Interviewer: The target is a UspA domain protein from Methanohalobium, possibly just one domain of it, and the binder is a 76-residue minibinder.

Target sequence: MVDKYNNILIATDGSENSKNAIQSGINLASKTGAKVYAVYVIHPVSVTTGRKGPDWVEAAREMMRDEGEKATNYIKKMGDEENLEVESVILEGDPGDEIVKFADKNDVDLIVMGTRGLSGIQRFMVGSVADKVVKHSNTEVLIVPS

Starting binder: SKKKIIIDLGDIVVDVDLRKGIITITDLKDDDSKKTYPLEALGVDRDDPIAVIKAVLELLEELGISQDNVIILIVN

Here is the predicted structure of the unmutated complex.
């Protein structure tokens, strides 16, 4: 049970819905001594016809990169308080695909992620990202609803 | 391809054995509490882990079991 996990991926979208997942992932890493990958994925920018040129797309991507840096830094600060090795990772692409691909490439043995925030049974309204990760990952997945 | 789903509610643990098609509910505060349900009774595709989780959470709601502290582990 102790030292079961060596490499834990904590996925965050920068929202309050990630908070419980982050806390659970850090707690588990602290108990096992695991390395943490704090992962944020810049998703493809949605383009509508005629209104969004290259300058708008680049600005949107930079805004998401800034948000990803803040979100992963939050996890890094929590890990530093527990003397954990935390690597901040910003990926770009389809979030589900990128998370699964990164996990496979880096020998991740646990993926920690949240769900959409709702109350009661509806709080387990899994988004497309979590659904894809659960269905396609070769790695154990811990889901921590908000 | 998944083998097991563990739903941890704090004092109550639900073990879903996807290979055997068995749901086991255990109250950790009651030594004799283990209750078993066939997964087939829920009418869900056991190859869809998310659908299985949702169906089990609905069963827990029907049984009056609180879901305020749920954490879910999906095991290959």
């Amino acid at each position: 049970m102790v030292d079961k996990y060596n490499n834990i991926l904590i996925a965050t979208d920068g929202s309050e819905n990630s908070k419980n997942a982050i806390q659970s992932g850090i707690n588990l890493a602290s108990k096992t001594g695991a390395k943490v990958y704090a992962v944020y994925v810049i998703h493809p920018v949605s383009v509508t016809t005629g209104r969004k040129g290259p300058d708008w797309v680049e600005a949107a991507r930079e805004m998401m990169r800034d948000e990803g840096e803040k979100a992963t830094n939050y996890i890094k600060k929590m890990g530093d308080e527990e003397n954990l090795e935390v690597e901040s990772v910003i990926l770009e692409g389809d979030p589900g695909d990128e998370i699964v691909k990164f996990a496979d490439k880096n020998d991740v043995d646990l993926i920690v992620m949240g769900t959409r925030g709702l109350s009661g049974i509806q709080r387990f309204m899994v988004g497309s990202v979590a659904d894809k990760v659960v269905k396609h990952s070769n790695t154990e997945v811990l889901i921590v609803p908000s | 391809s998944k083998k097991k789903i563990i739903i941890d509610l704090g004092d109550i643990v639900v073990d879903v054995d996807l290979r055997k098609g068995i749901i086991t509910i255990t109250d950790l505060k009651d030594d004799d509490s283990k209750k078993t349900y066939p997964l087939e009774a829920l009418g869900v595709d056991r190859d869809d882990p998310i659908a299985v989780i949702k169906a089990v959470l609905e069963l827990l709601e029907e049984l009056g079991i609180s879901q305020d502290n749920v954490i879910i582990l999906i095991v290959n």

Where do they meet?

Designer: The binder's fifth strand pairs with the target strand running from Val141 to Val144, while its first helix covers the target's Phe124 and Val134. Every structure and outcome here is computed by a model, and none is measured.

Interviewer: The first mutant is Gln67Val + Val75Arg. The binder's Gln67 grazes target Arg123, and its Val75 rests against target Glu140. What happens?

Designer: It ranks level with the start, which remains the running best. Val67 makes a backbone hydrogen bond to Arg123, and Arg75 forms a salt bridge with Glu140, with no net predicted benefit.

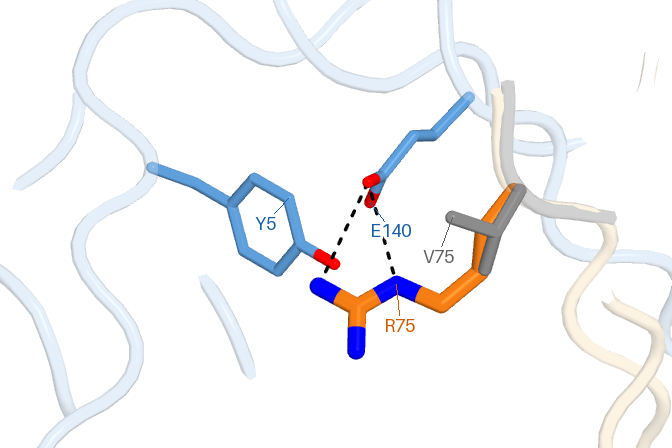
Val75Arg near target Tyr5 and Glu140, with the old side chain gray, the new one orange and target residues blue. In every panel, a dashed line is a polar contact in that particular model; the description keeps to bonds found in a majority of the models.

Interviewer: What about Leu73Asn? That strand leucine lies against the target's Leu142.

Designer: The mutant scores far below the start, and no reliable binding arrangement emerges. Asparagine is polar and a poor strand former, so it probably both gives up a hydrophobic contact and unsettles the pairing.

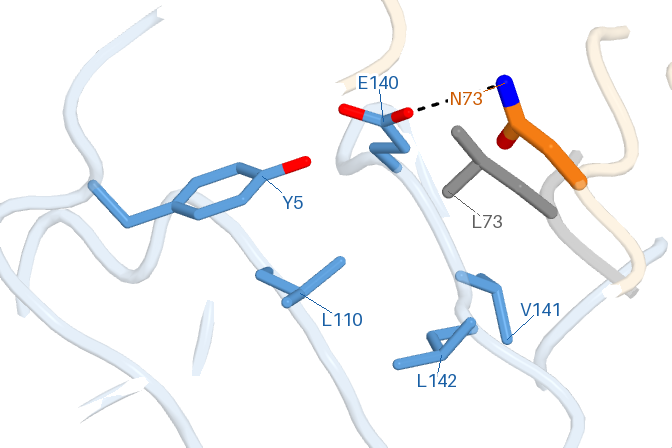
Leu73Asn with target Tyr5, Leu110 and Glu140 to Leu142.

Interviewer: And Val75Arg alone, replacing the valine beside target Glu140?

Designer: Predicted affinity is essentially unchanged, so the start stays. Arg75 forms salt bridges with target Asp3 and Glu140, but other contacts slip, including binder Ile53 against target Phe124. Complementary charges do not guarantee a gain.

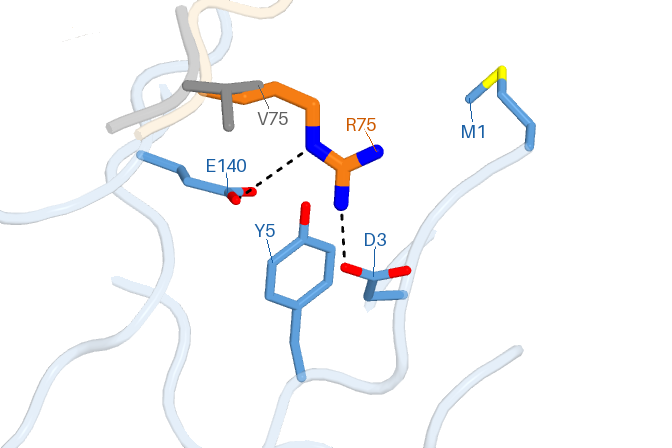
Val75Arg with target Met1, Asp3, Tyr5 and Glu140.

Interviewer: Take Asp48Tyr + Ile53Tyr. The binder's loop residue Asp48 pairs with target Lys135, close to the like-charged Asp131, and its helix residue Ile53 touches target Phe124.

Designer: This ranks worse than the start, and its placement is uncertain. Losing the salt bridge or crowding the helix face could be responsible, but this mutant cannot separate the two.

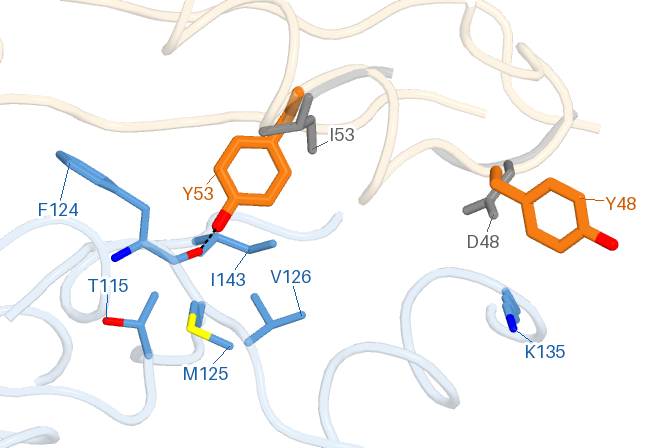
Asp48Tyr + Ile53Tyr among target residues including Phe124, Val126 and Lys135.

Interviewer: How does Val75Asn fare, at the strand position that meets target Glu140?

Designer: It is predicted to be very harmful, leaving no dependable model of the complex. Since arginine is tolerated, polarity alone is an unlikely cause. Valine and arginine both suit strands better than asparagine, and both offer more hydrocarbon to lay against Glu140.

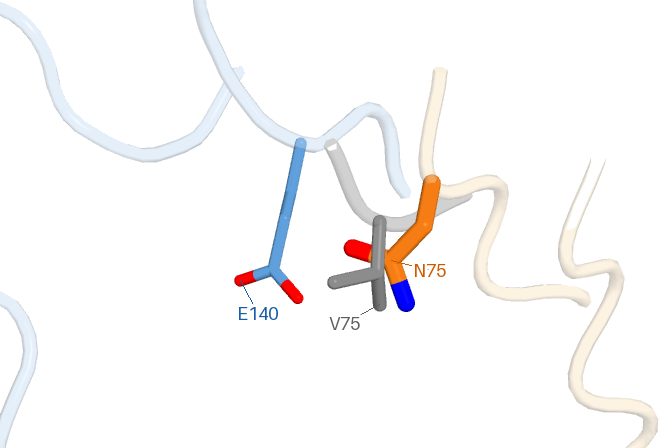
Val75Asn beside target Glu140.

Interviewer: Now Lys2Arg. From a loop at the binder's amino end, Lys2 hydrogen-bonds to the backbone of target Val134 and Ser137.

Designer: Predicted affinity is higher, and this becomes the running best. Arg2 keeps those bonds and also reaches the backbone of target Thr139. Its broad guanidinium group probably serves the carbonyls at this helix end better than lysine's single amino group.

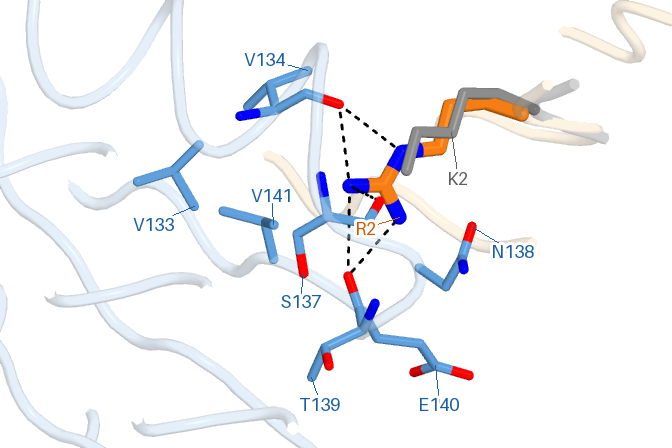
Lys2Arg with target Val133, Val134 and Ser137 to Val141.

Interviewer: On that background, what does Ile53Arg do to the helix position touching target Phe124?

Designer: It ranks far worse than the running best, and the binder cannot be placed with confidence. A long, charged side chain is probably hard to accommodate where a compact hydrophobic one meets the ring.

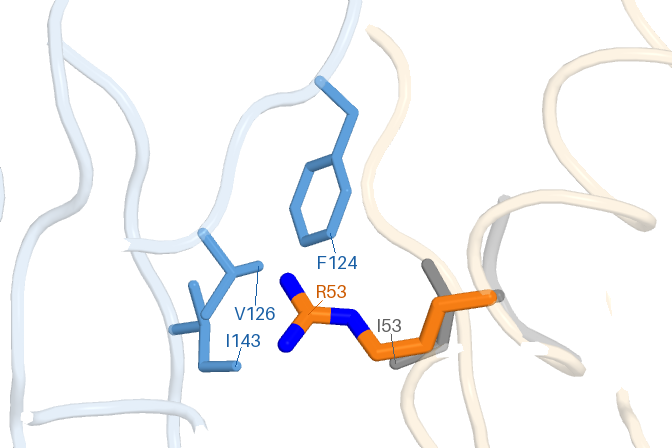
Ile53Arg, laid onto the earlier design's pose, with target Phe124, Val126 and Ile143.

Interviewer: What about Lys4Ser, in the binder's first strand? That lysine has no lasting contact with the target.

Designer: The replacement is predicted to be harmless, though it isn't carried forward. Serine makes no lasting contact either. Binder Ile74 loses touch with target Ile143, and Val75 with Glu140, at no evident cost.

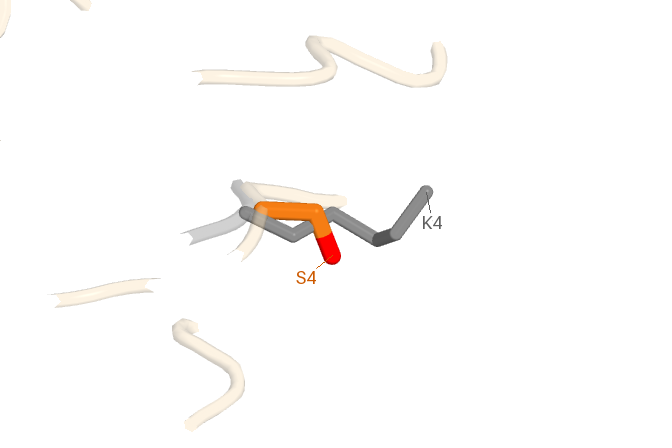
Lys4Ser, with no target residue close enough to be drawn.

Interviewer: Consider Leu73Lys + Ile74Leu. Leu73 contacts target Leu142, while Ile74 nestles against target Val134, Val141 and Ile143 and pairs its backbone with Val141.

Designer: The pair scores below the running best. Yet Lys73 still touches Leu142, and adds salt bridges to target Asp3 and Glu140 and a hydrogen bond to Tyr5. Leu74 keeps the old contacts, though binder Val70 and Val75 lose their packing. Either replacement might spoil the strand's fit.

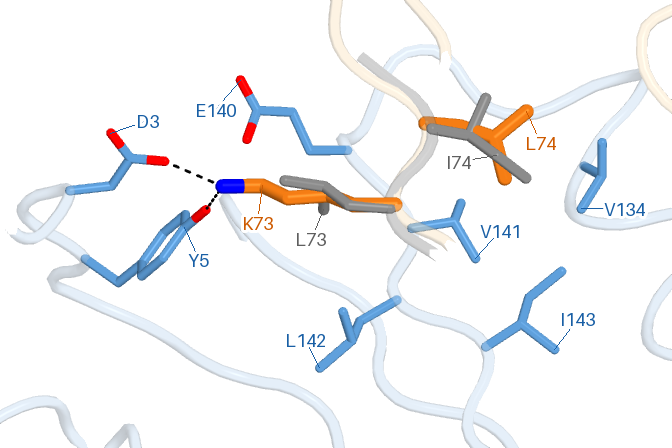
Leu73Lys + Ile74Leu among target residues including Asp3, Tyr5, Val134, Glu140 and Leu142.

Interviewer: And Ile53Tyr by itself, opposite target Phe124?

Designer: Predicted affinity is much lower, with no trustworthy binding geometry. This replacement could therefore account for the earlier loss with Asp48Tyr, although the background differs. Tyrosine and arginine are both larger and more polar than isoleucine, which suggests a snug, nonpolar space.

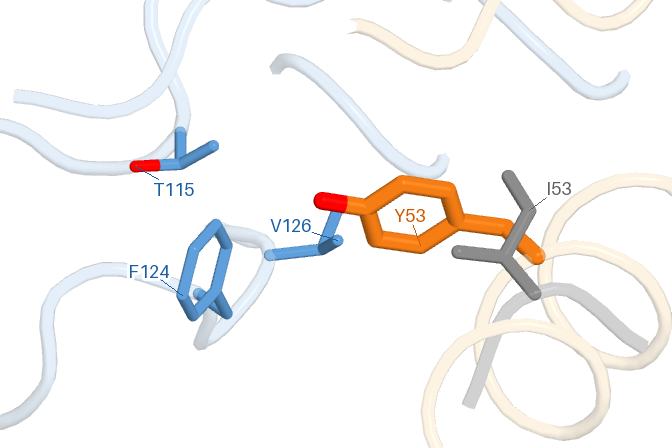
Ile53Tyr with target Thr115, Phe124 and Val126.

Interviewer: Glu61Ala trims a binder helix residue that has no stable target contact. Does it matter?

Designer: It scores on a par with the running best, which stays. Alanine makes no stable contact either, so the glutamate side chain seems dispensable.

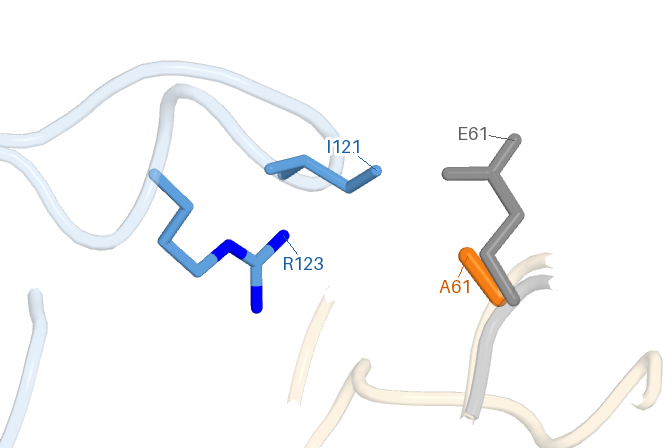
Glu61Ala with target Ile121 and Arg123.

Interviewer: Then Glu61Asp + Val75Arg, changing that same glutamate along with the valine against target Glu140?

Designer: Together they rank better, and both join Arg2 in the running best. Arg75 lies along Glu140 and forms a salt bridge with it, despite the target's positive Lys4 nearby. Asp61 has no regular partner on the target. The salt bridge may help, but Val75Arg was neutral in the starting design and Glu61Asp has not appeared alone, so neither can take the credit.

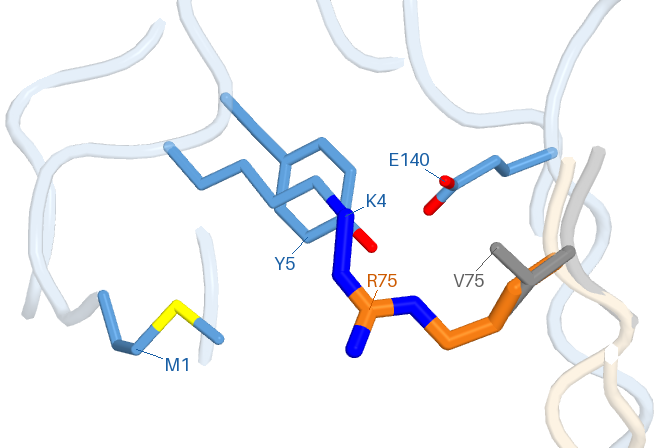
Val75Arg with target Met1, Lys4, Tyr5 and Glu140.

Interviewer: What of Ile71Leu? This binder strand residue touches target Leu142 and Val144.

Designer: Predicted affinity holds steady, and isoleucine is retained. Leu71 touches only Val144, and binder Ile53 loses its contact with target Phe124. The position apparently tolerates a differently branched hydrophobic side chain.

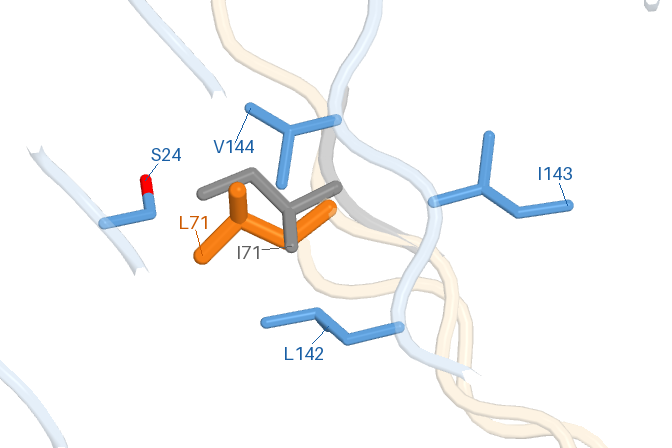
Ile71Leu with target Ser24 and Leu142 to Val144.

Interviewer: How about Ile50Lys, where the binder's helix sits on target Val126 and Val134?

Designer: That scores far below the running best. The binder shifts: Lys50 meets Val126 and Asp131 but leaves Val134, and binder Arg2 loses its hydrogen bonds to the target backbone. A charge on this hydrophobic patch probably pushes the interface out of alignment, even with an acidic residue close by.

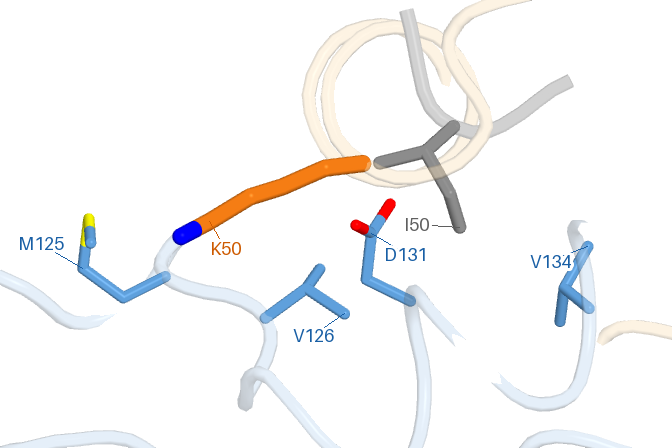
Ile50Lys with target Met125, Val126, Asp131 and Val134.

Interviewer: Glu58Arg reverses a charge on the binder's helix. Glu58 touched target Ile121 at the start, but has no consistent contact in the running best.

Designer: The replacement is predicted to be helpful and is carried forward. Arg58 has no consistent target contact either, so the contacts don't explain the gain. An effect on the helix or on overall charge is only a guess.

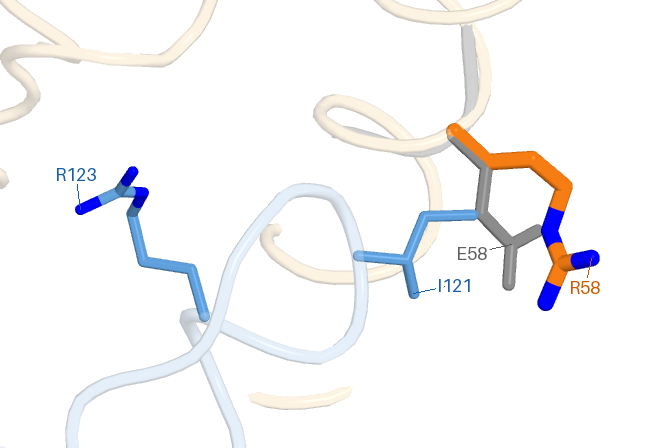
Glu58Arg with target Ile121 and Arg123.

Interviewer: What happens with Ile72Leu + Leu73Phe? Ile72 touches target Phe124 and pairs its backbone with Ile143, and Leu73 meets target Leu142.

Designer: The mutant ranks worse than the running best. Those contacts survive, and Leu72 adds packing against Ile143, but binder Val70 leaves target Pro145 and binder Asn76 loses a backbone hydrogen bond to Glu140. A changed shape in the middle of the strand may loosen its ends, though either replacement could be the cause.

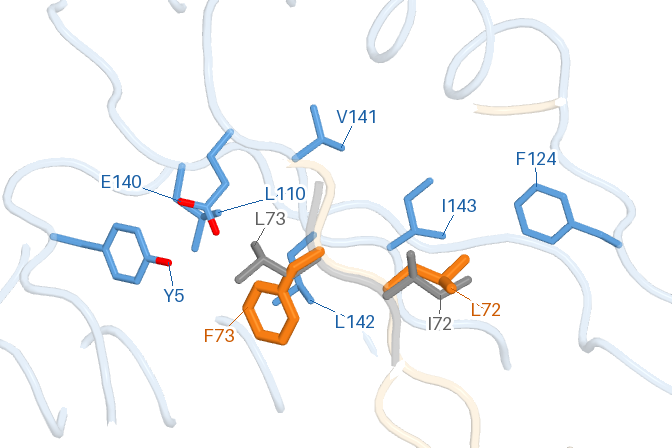
Ile72Leu + Leu73Phe among target residues including Phe124, Leu142 and Ile143.

Interviewer: And Lys54Glu + Gln67Val? The binder's Lys54 leans on target Phe124, while Gln67 now has no persistent contact.

Designer: It ranks alongside the running best and is not kept. Glu54 only brushes target Phe124, Met125 and Val126, and Val67 skims Ile121, Arg123 and Phe124. Such light contacts suggest that both lie at the rim of the interface.

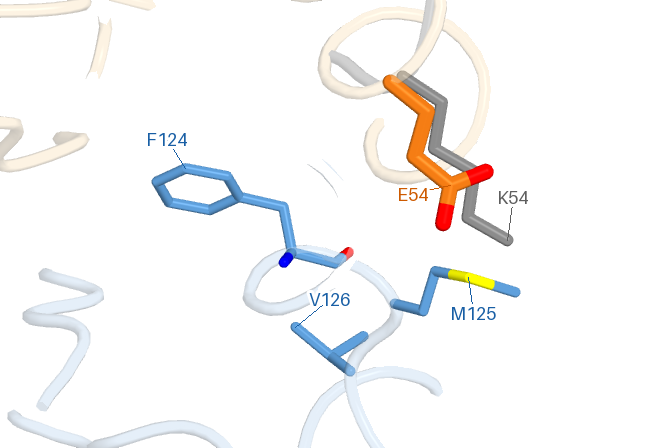
Lys54Glu with target Phe124, Met125 and Val126.

Interviewer: Which design comes out best overall?

Designer: The one carrying Lys2Arg + Glu58Arg + Glu61Asp + Val75Arg. Its predicted affinity is far higher than the start's, and its interface is modelled with confidence.

Final binder: SRKKIIIDLGDIVVDVDLRKGIITITDLKDDDSKKTYPLEALGVDRDDPIAVIKAVLRLLDELGISQDNVIILIRN

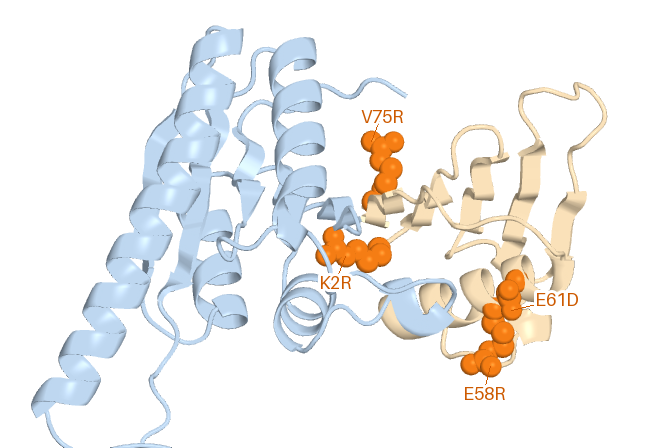
The whole final complex, with the target pale blue, the binder pale orange and side chains that differ from the start as orange spheres.

Interviewer: So what does this target want from a binder?

Designer: The predictions favor a paired strand backed by a hydrophobic helix face. On the strand, binder Ile72 and Ile74 hydrogen-bond through their backbones to target Ile143 and Val141, and Leu73 covers Leu142. Position 71 accepts isoleucine or leucine. On the helix, compact hydrophobic side chains at 50 and 53 suit the target's Val134 and Phe124.

Around that core, they favor arginine at binder position 2, reaching the target backbone at Val134, Ser137 and Thr139. Position 75 takes valine or an arginine that pairs with Glu140. Arg58 and Asp61 belong to the best design without a clear interface role.

They argue against asparagine at 73 or 75, lysine at 50, and arginine or tyrosine at 53. Both double replacements within positions 72 to 74 also score lower, even with added contacts, so the modelled fit of the core appears to matter more than extra salt bridges.